Side-chain swaps in a nanobody against a DUF6318 protein

The target was a DUF6318 domain-containing protein from Micrococcaceae, possibly a single domain of it. Its site combined helices, strands and loops, with aliphatic and aromatic side chains lying among polar and charged ones.

Target sequence: MPKMPAKAKKHDLEGAAEFTKYYFELIEYTSVTNESKPISKVSSSDCELCDEAIIEPAKHNKEKGGWNTGGAFDLSISSAQKEGPDEVWVSFTYLQAGGQVYDPDKTVRTTLEETSTPVVGSFFLGWKDGWRVNSVEFPES

Starting nanobody: QVQLQESGGGLVQAGGSLRLSCAASGNLDSTALMGWYRQAPGKEREFVAAITIFLMPDYADSVKGRFTISRDNAKNTVYLQMNSLKPEDTAVYYCASGNGRYWGQGTQVTVSS

Here is the predicted structure of the unmutated complex.
């Protein structure tokens, strides 16, 4: 399980950027293990995308007993911008590696495809005794 | 609002392959979970496969090992590669997002024996 680095615990723009990198490590950890509790602790309950795209799928898959490999992120932070003393927008691009999906008997069920084009997105972070993801935004396609 | 446009359906012999596509309009956050359902005549609509924006897939047991779901986030498009098709796979295939909140018009897949 990824540990939060000391820099990500700082209440400043560098801390927000480092927390974003840490959050992506938690996304990968969650997709590989289907253990959603660590990422839930740093996600706002109001973050619908966090629930729909990460937490609830992991809970569902955990009940089925399978696991994945791969899915590592190649993340680049584009900017971090204050909205207030406790609120920061962090913008990024990422690529995601492919991997394998396993059934409980360790047979490979299918292959995860990798991304070929960087995805652009942003986190809206809030601070309350540490950073949390309040929402995830992507540009219109 | 999200609009979903399916393509790629058709007629194929058993053992053959088809690839379905579903292009979504709107932000990726509106299509954070996209997938496919199918409905054969006289049957209820059933889950086939889904994939999240972070590429976490899920499959119905009946299609595991034969179907592969994928997505291209840059195009906001989801694909279903269907291999080793069986007559039992004959159905209208629907693209869906938001856990079934938004639906496409459907595309017919017919597998002849």
């Amino acid at each position: 399980m990824p540990k939060m680095p000391a820099k990500a615990k700082k209440h400043d723009l560098e801390g927000a950027a480092e927390f974003t990198k840490y959050y992506f490590e938690l996304i990968e950890y969650t997709s590989v293990t289907n253990e959603s509790k660590p990422i839930s602790k740093v996600s706002s309950s109001d973050c619908e995308l966090c629930d729909e795209a990460i937490i609830e799928p992991a809970k569902h898959n955990k009940e089925k007993g399978g696991w994945n490999t791969g899915g590592a992120f190649d993340l680049s932070i584009s900017s971090a911008q204050k909205e207030g003393p406790d609120e920061v927008w962090v913008s990024f691009t990422y690529l995601q590696a492919g991997g394998q999906v396993y059934d409980p008997d360790k047979t490979v069920r299918t292959t995860l495809e990798e991304t070929s084009t960087p995805v652009v997105g942003s986190f809206f972070l809030g601070w309350k005794d540490g950073w949390r993801v309040n929402s995830v935004e992507f540009p219109e396609s | 609002q999200v609009q979903l446009q399916e393509s790629g359906g058709g007629l194929v012999q058993a053992g053959g392959s088809l690839r379905l596509s579903c292009a979504a309009s709107g932000n990726l956050d509106s299509t954070a979970l996209m997938g496919w359902y199918r409905q054969a005549p006289g049957k209820e609509r059933e889950f086939v496969a889904a994939i999240t924006i972070f590429l976490m897939p899920d499959y119905a047991d009946s299609v595991k090992g034969r179907f592969t779901i994928s997505r291209d986030n840059a195009k906001n498009t989801v694909y279903l590669q269907m291999n080793s098709l069986k007559p039992e796979d004959t159905a209208v295939y629907y693209c869906a997002s938001g856990n079934g909140r938004y639906w496409g018009q459907g595309t017919q897949v017919t597998v002849s024996s």

All structures and binding outcomes described here were computed, not measured.

The starting binder engaged the target largely through CDR2. Its Phe54 lay among target Ile27, Leu49, Ala53, Ile54, Phe73 and Tyr94, while its Ile53 and the CDR1 residue Leu28 both touched target Phe138. Each candidate was made from, and compared with, the best design so far, termed the incumbent.

Leu55→Asn in CDR2 was predicted to be tolerated, with no real change, and was not kept. Leucine had rested against target Gln96. The amide preserved that contact and added a hydrogen bond, whose benefit may have been offset by the cost of shedding water.

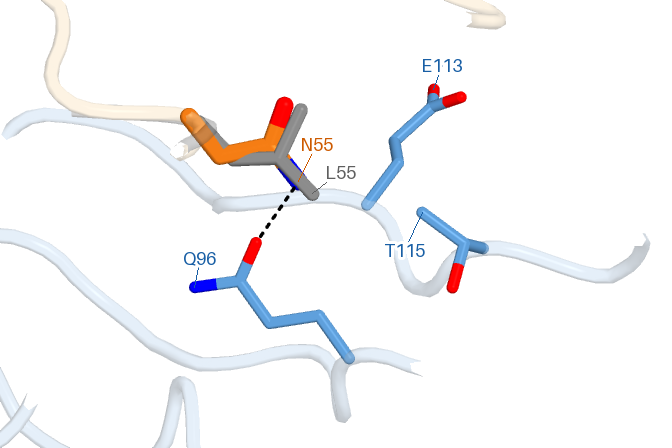
Leu55→Asn beside target Gln96, Glu113 and Thr115, with the old side chain gray, the new one orange and target residues blue. The close-ups each come from a single predicted structure, whose polar contacts are dashed; the text follows the consensus of the predictions, so the two can differ.

The CDR2 swap Ile53→Trp was predicted to be damaging. The indole still met target Phe138 and hydrogen-bonded to target Tyr94, but binder Asn27, Leu28 and Phe54 lost contact with target Glu140, Phe138 and Tyr94, respectively. The large ring may have displaced its neighbours.

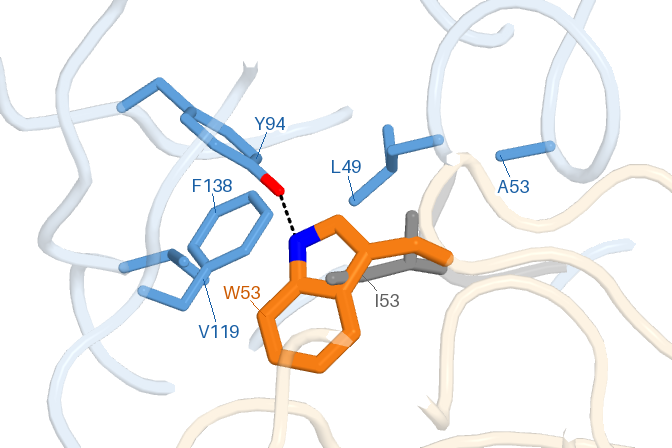
Ile53→Trp with target Leu49, Tyr94 and Phe138.

Pairing Asp29→Tyr in CDR1 with Ile53→Tyr was predicted to be severely damaging. It removed an acid near target Glu137, which should ease repulsion, yet the binder could no longer be placed reliably. Bulk at position 53 was again a possible cause, although neither swap was isolated.

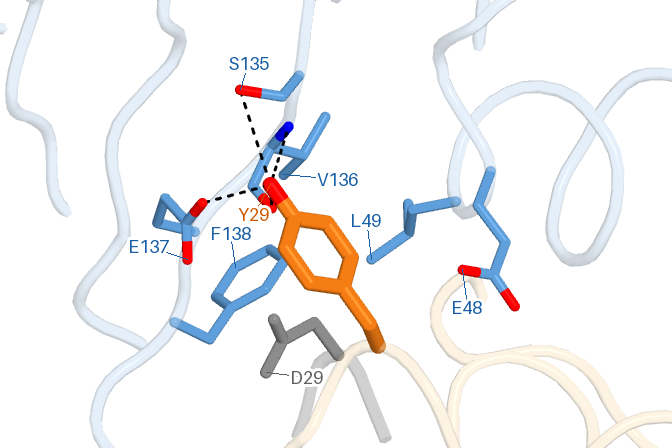
Asp29→Tyr with target Glu48, Glu137 and Phe138.

Leu33→Ile in CDR1 was predicted to be neutral, and the incumbent stood. Leucine had leaned on target Glu52, whereas its isomer only grazed it, suggesting that this contact between a hydrocarbon and an acidic residue contributed little.

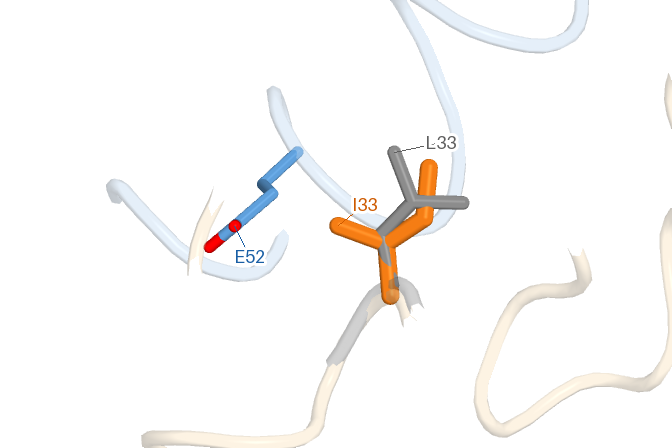
Leu33→Ile beside target Glu52.

The candidate carrying Pro57→Ala in CDR2 was predicted to be advantageous and became the incumbent. Proline had sat against target Val101 and Leu112, while alanine only brushed target Asn61 and Leu112. Binder Asp58 gained packing against target His60, but binder Lys64 lost its salt bridge to target Asp103. These contacts did not readily explain the gain; removing the proline ring may have let the loop settle more comfortably.

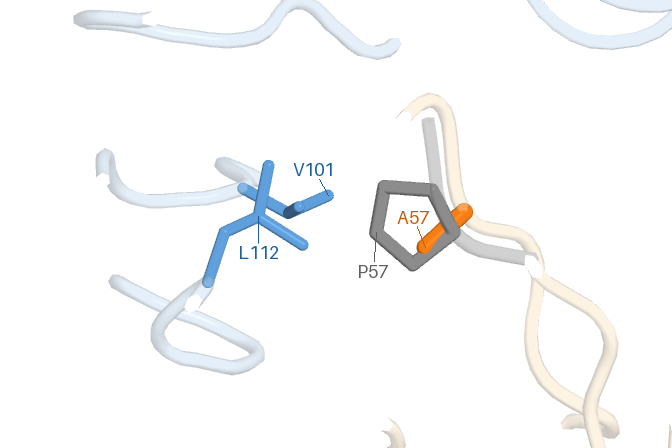
Pro57→Ala with target Val101 and Leu112.

On the Ala57 background, Met56→Leu in CDR2 was predicted to be damaging. Methionine had spanned target Ser31, Ile54, Pro57 and Ala58, of which leucine retained only Pro57. In this pose, the shorter, branched side chain apparently could not follow the helical surface as well.

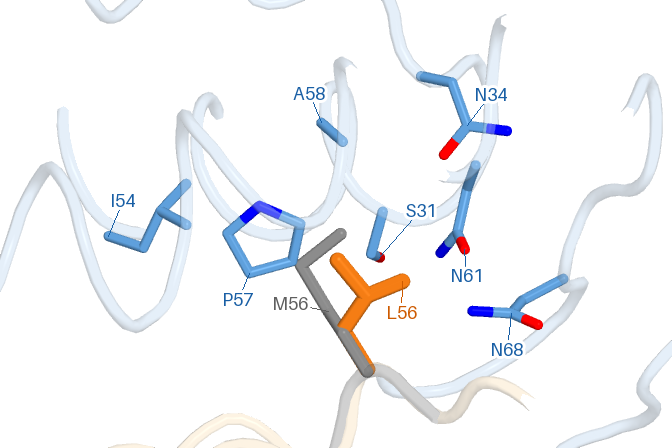
Met56→Leu with target Ser31, Ile54, Pro57 and Ala58.

A damaging effect was predicted for Ile53→Pro. Proline stayed against target Phe138 and its backbone hydrogen-bonded to target Tyr94, but binder Leu28 parted from Phe138 and binder Leu33 from target Glu52. As with tryptophan, a new bond at this position coincided with poorer CDR1 packing, which may have outweighed it.

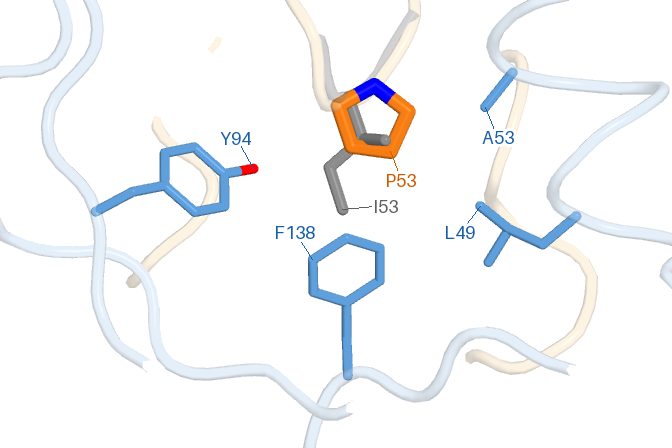
Ile53→Pro with target Leu49, Tyr94 and Phe138.

Together, Asn27→Asp in CDR1 and Phe54→Tyr in CDR2 were predicted to be strongly damaging. Aspartate lost the contact with target Glu140, plausibly through charge repulsion. Tyrosine kept target Ile27, Ala53 and Phe73 and the backbone bond to Gln96, but lost Ile54 and Tyr94. Its hydroxyl may have suited this largely nonpolar pocket poorly, though either swap could have been responsible.

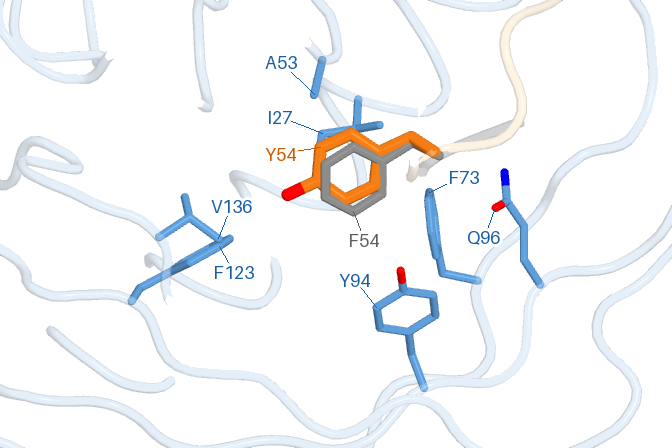
Phe54→Tyr among target Ile27, Ala53, Phe73 and Tyr94.

Ala32→Gly in CDR1, combined with Leu55→Arg, was predicted to be damaging. Without its methyl group, position 32 only skimmed target Leu49. Arginine left target Gln96 to lie along Leu112 and hydrogen-bond to the Glu113 backbone. Binder Leu28 also moved from target Phe138 to Glu140, so lost hydrophobic packing may have mattered, but the cost could not be assigned to one swap.

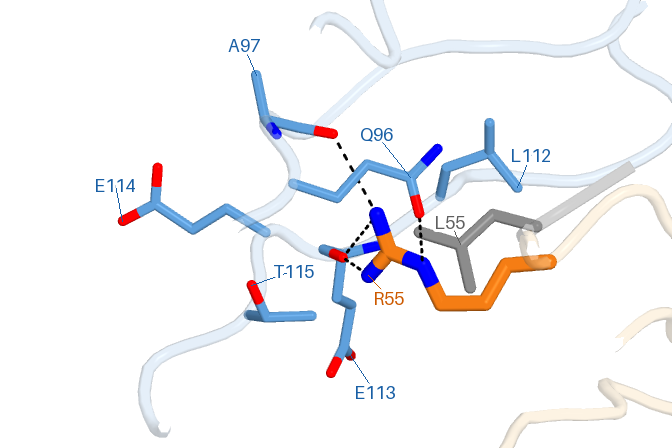
Leu55→Arg with target Gln96, Leu112 and Glu113.

Ile53→Val was predicted to be tolerated, without enough difference to replace the incumbent. The smaller branched side chain still reached target Phe138 and, unlike tryptophan or proline, left binder Leu28 against that ring. In the framework, Thr68 gained contact with target Thr110 while Ser70 lost its hold on target Glu113.

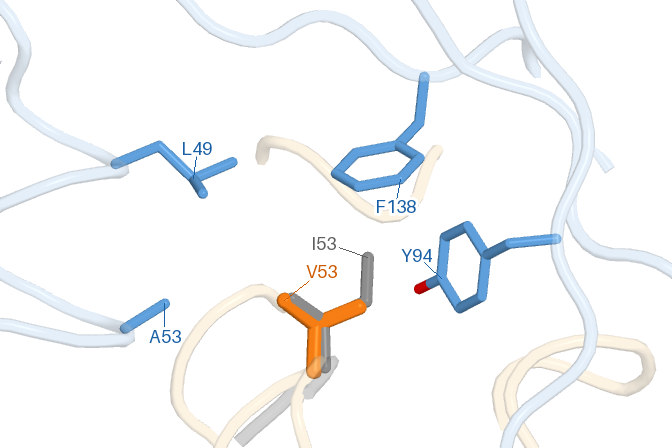
Ile53→Val with target Leu49, Tyr94 and Phe138.

For Gly26→Arg in CDR1 with Tyr59→Phe in CDR2, the prediction was neutral, and neither was carried forward. Arginine made only glancing contact with target Glu140 and Ser141. Phenylalanine preserved both the backbone hydrogen bond to target Lys64 and the packing against target Thr110, neither of which required a hydroxyl.

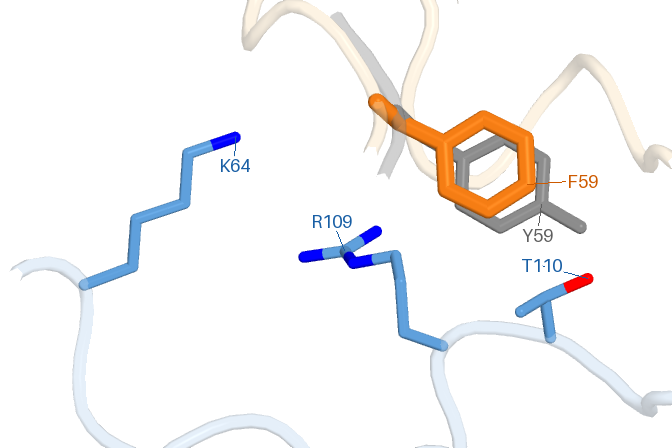
Tyr59→Phe with target Lys64, Arg109 and Thr110.

The combination of Leu33→Val and Phe54→Ile was predicted to be severely damaging. No dependable pose emerged, so new contacts could not be read. Isoleucine may have failed to fill the space that the ring occupied beside target Phe73 and Tyr94, although a contribution from the shortened residue 33 was not excluded.

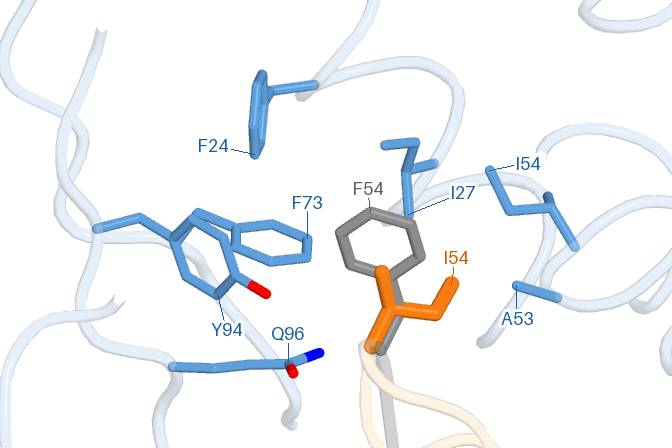
Phe54→Ile among target Phe24, Ile27, Phe73 and Tyr94.

Asn27→Val with Phe54→Met was likewise predicted to be highly damaging, and the binder's placement was uncertain. Valine removed the amide beside target Glu140, and methionine put a flexible chain where a flat ring had been. The result hinted that hydrophobicity alone was insufficient at binder position 54, but the accompanying swap again prevented firm attribution.

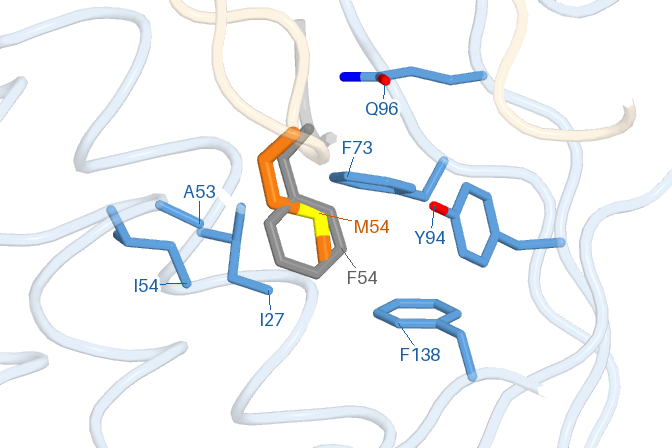
Phe54→Met among target Ile27, Ile54, Phe73 and Tyr94.

In CDR1, Leu28→Met was predicted to be damaging. Methionine still touched target Phe138, while binder Leu33 lost target Glu52 and binder Ser70 lost its hydrogen bond to target Glu113. Similar losses had occurred in neutral candidates, so the contacts offered no clear explanation.

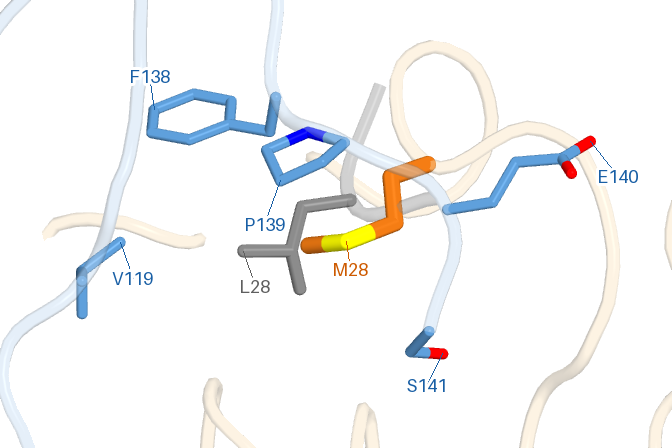
Leu28→Met with target Val119, Phe138 and Glu140.

Met56→Leu together with Asp58→Thr, both in CDR2, was predicted to be advantageous, and this candidate became the incumbent. Threonine gave up aspartate's salt bridge to target Lys64 and hydrogen bond to target His60, but stayed against His60 and bonded to target Asn61. The pose shifted, and leucine now reached target Ser31, Ile54, Pro57 and Ala58, as methionine had. Binder Phe54 left target Phe73 and gained Phe24, Val136 and Phe138, while binder Ala32 and Leu33 lost their contacts. Because Met56→Leu alone had been unfavorable, the benefit appeared to depend on Thr58, either by itself or in concert with leucine.

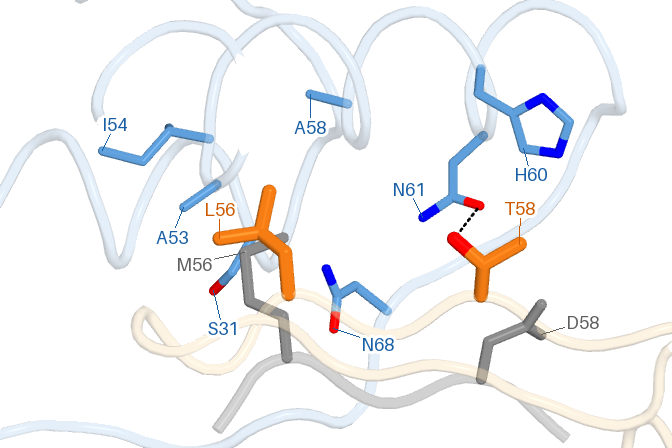
Met56→Leu and Asp58→Thr with target Ser31, Ile54, His60 and Asn61.

The best design overall thus carried Met56→Leu, Pro57→Ala and Asp58→Thr. It was predicted to be far better than the start, and its interface was modelled with moderate confidence.

Final nanobody: QVQLQESGGGLVQAGGSLRLSCAASGNLDSTALMGWYRQAPGKEREFVAAITIFLLATYADSVKGRFTISRDNAKNTVYLQMNSLKPEDTAVYYCASGNGRYWGQGTQVTVSS

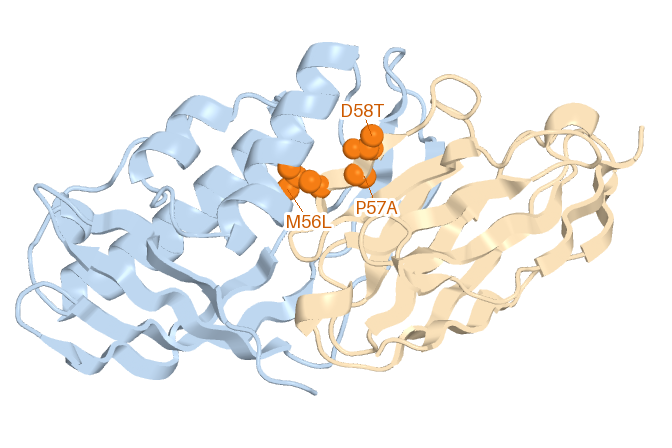
The whole final complex, with the target pale blue, the binder pale orange and the side chains changed from the start as orange spheres.

Taken together, the predictions favored an interface carried by CDR2, with phenylalanine at binder position 54 seated among target Phe24, Ile27, Leu49, Ala53, Ile54, Val136 and Phe138. They favored branched aliphatic residues against target Phe138, namely leucine at binder position 28 and isoleucine or valine at 53. Binder positions 56 to 58 were best treated as a unit, with leucine covering the helical surface, alanine offering backbone hydrogen bonds to target Asn61 and Asn68, and a small, neutral threonine meeting target His60 and Asn61. Some latitude existed at binder positions 26, 33, 55 and 59.

The predictions disfavored tryptophan or proline at binder position 53, methionine at 28, and leucine at 56 without Thr58. Every candidate that replaced binder Phe54 fared far worse, although each carried a second swap. An added hydrogen bond was not expected to improve binding when it came at the expense of nearby hydrophobic packing.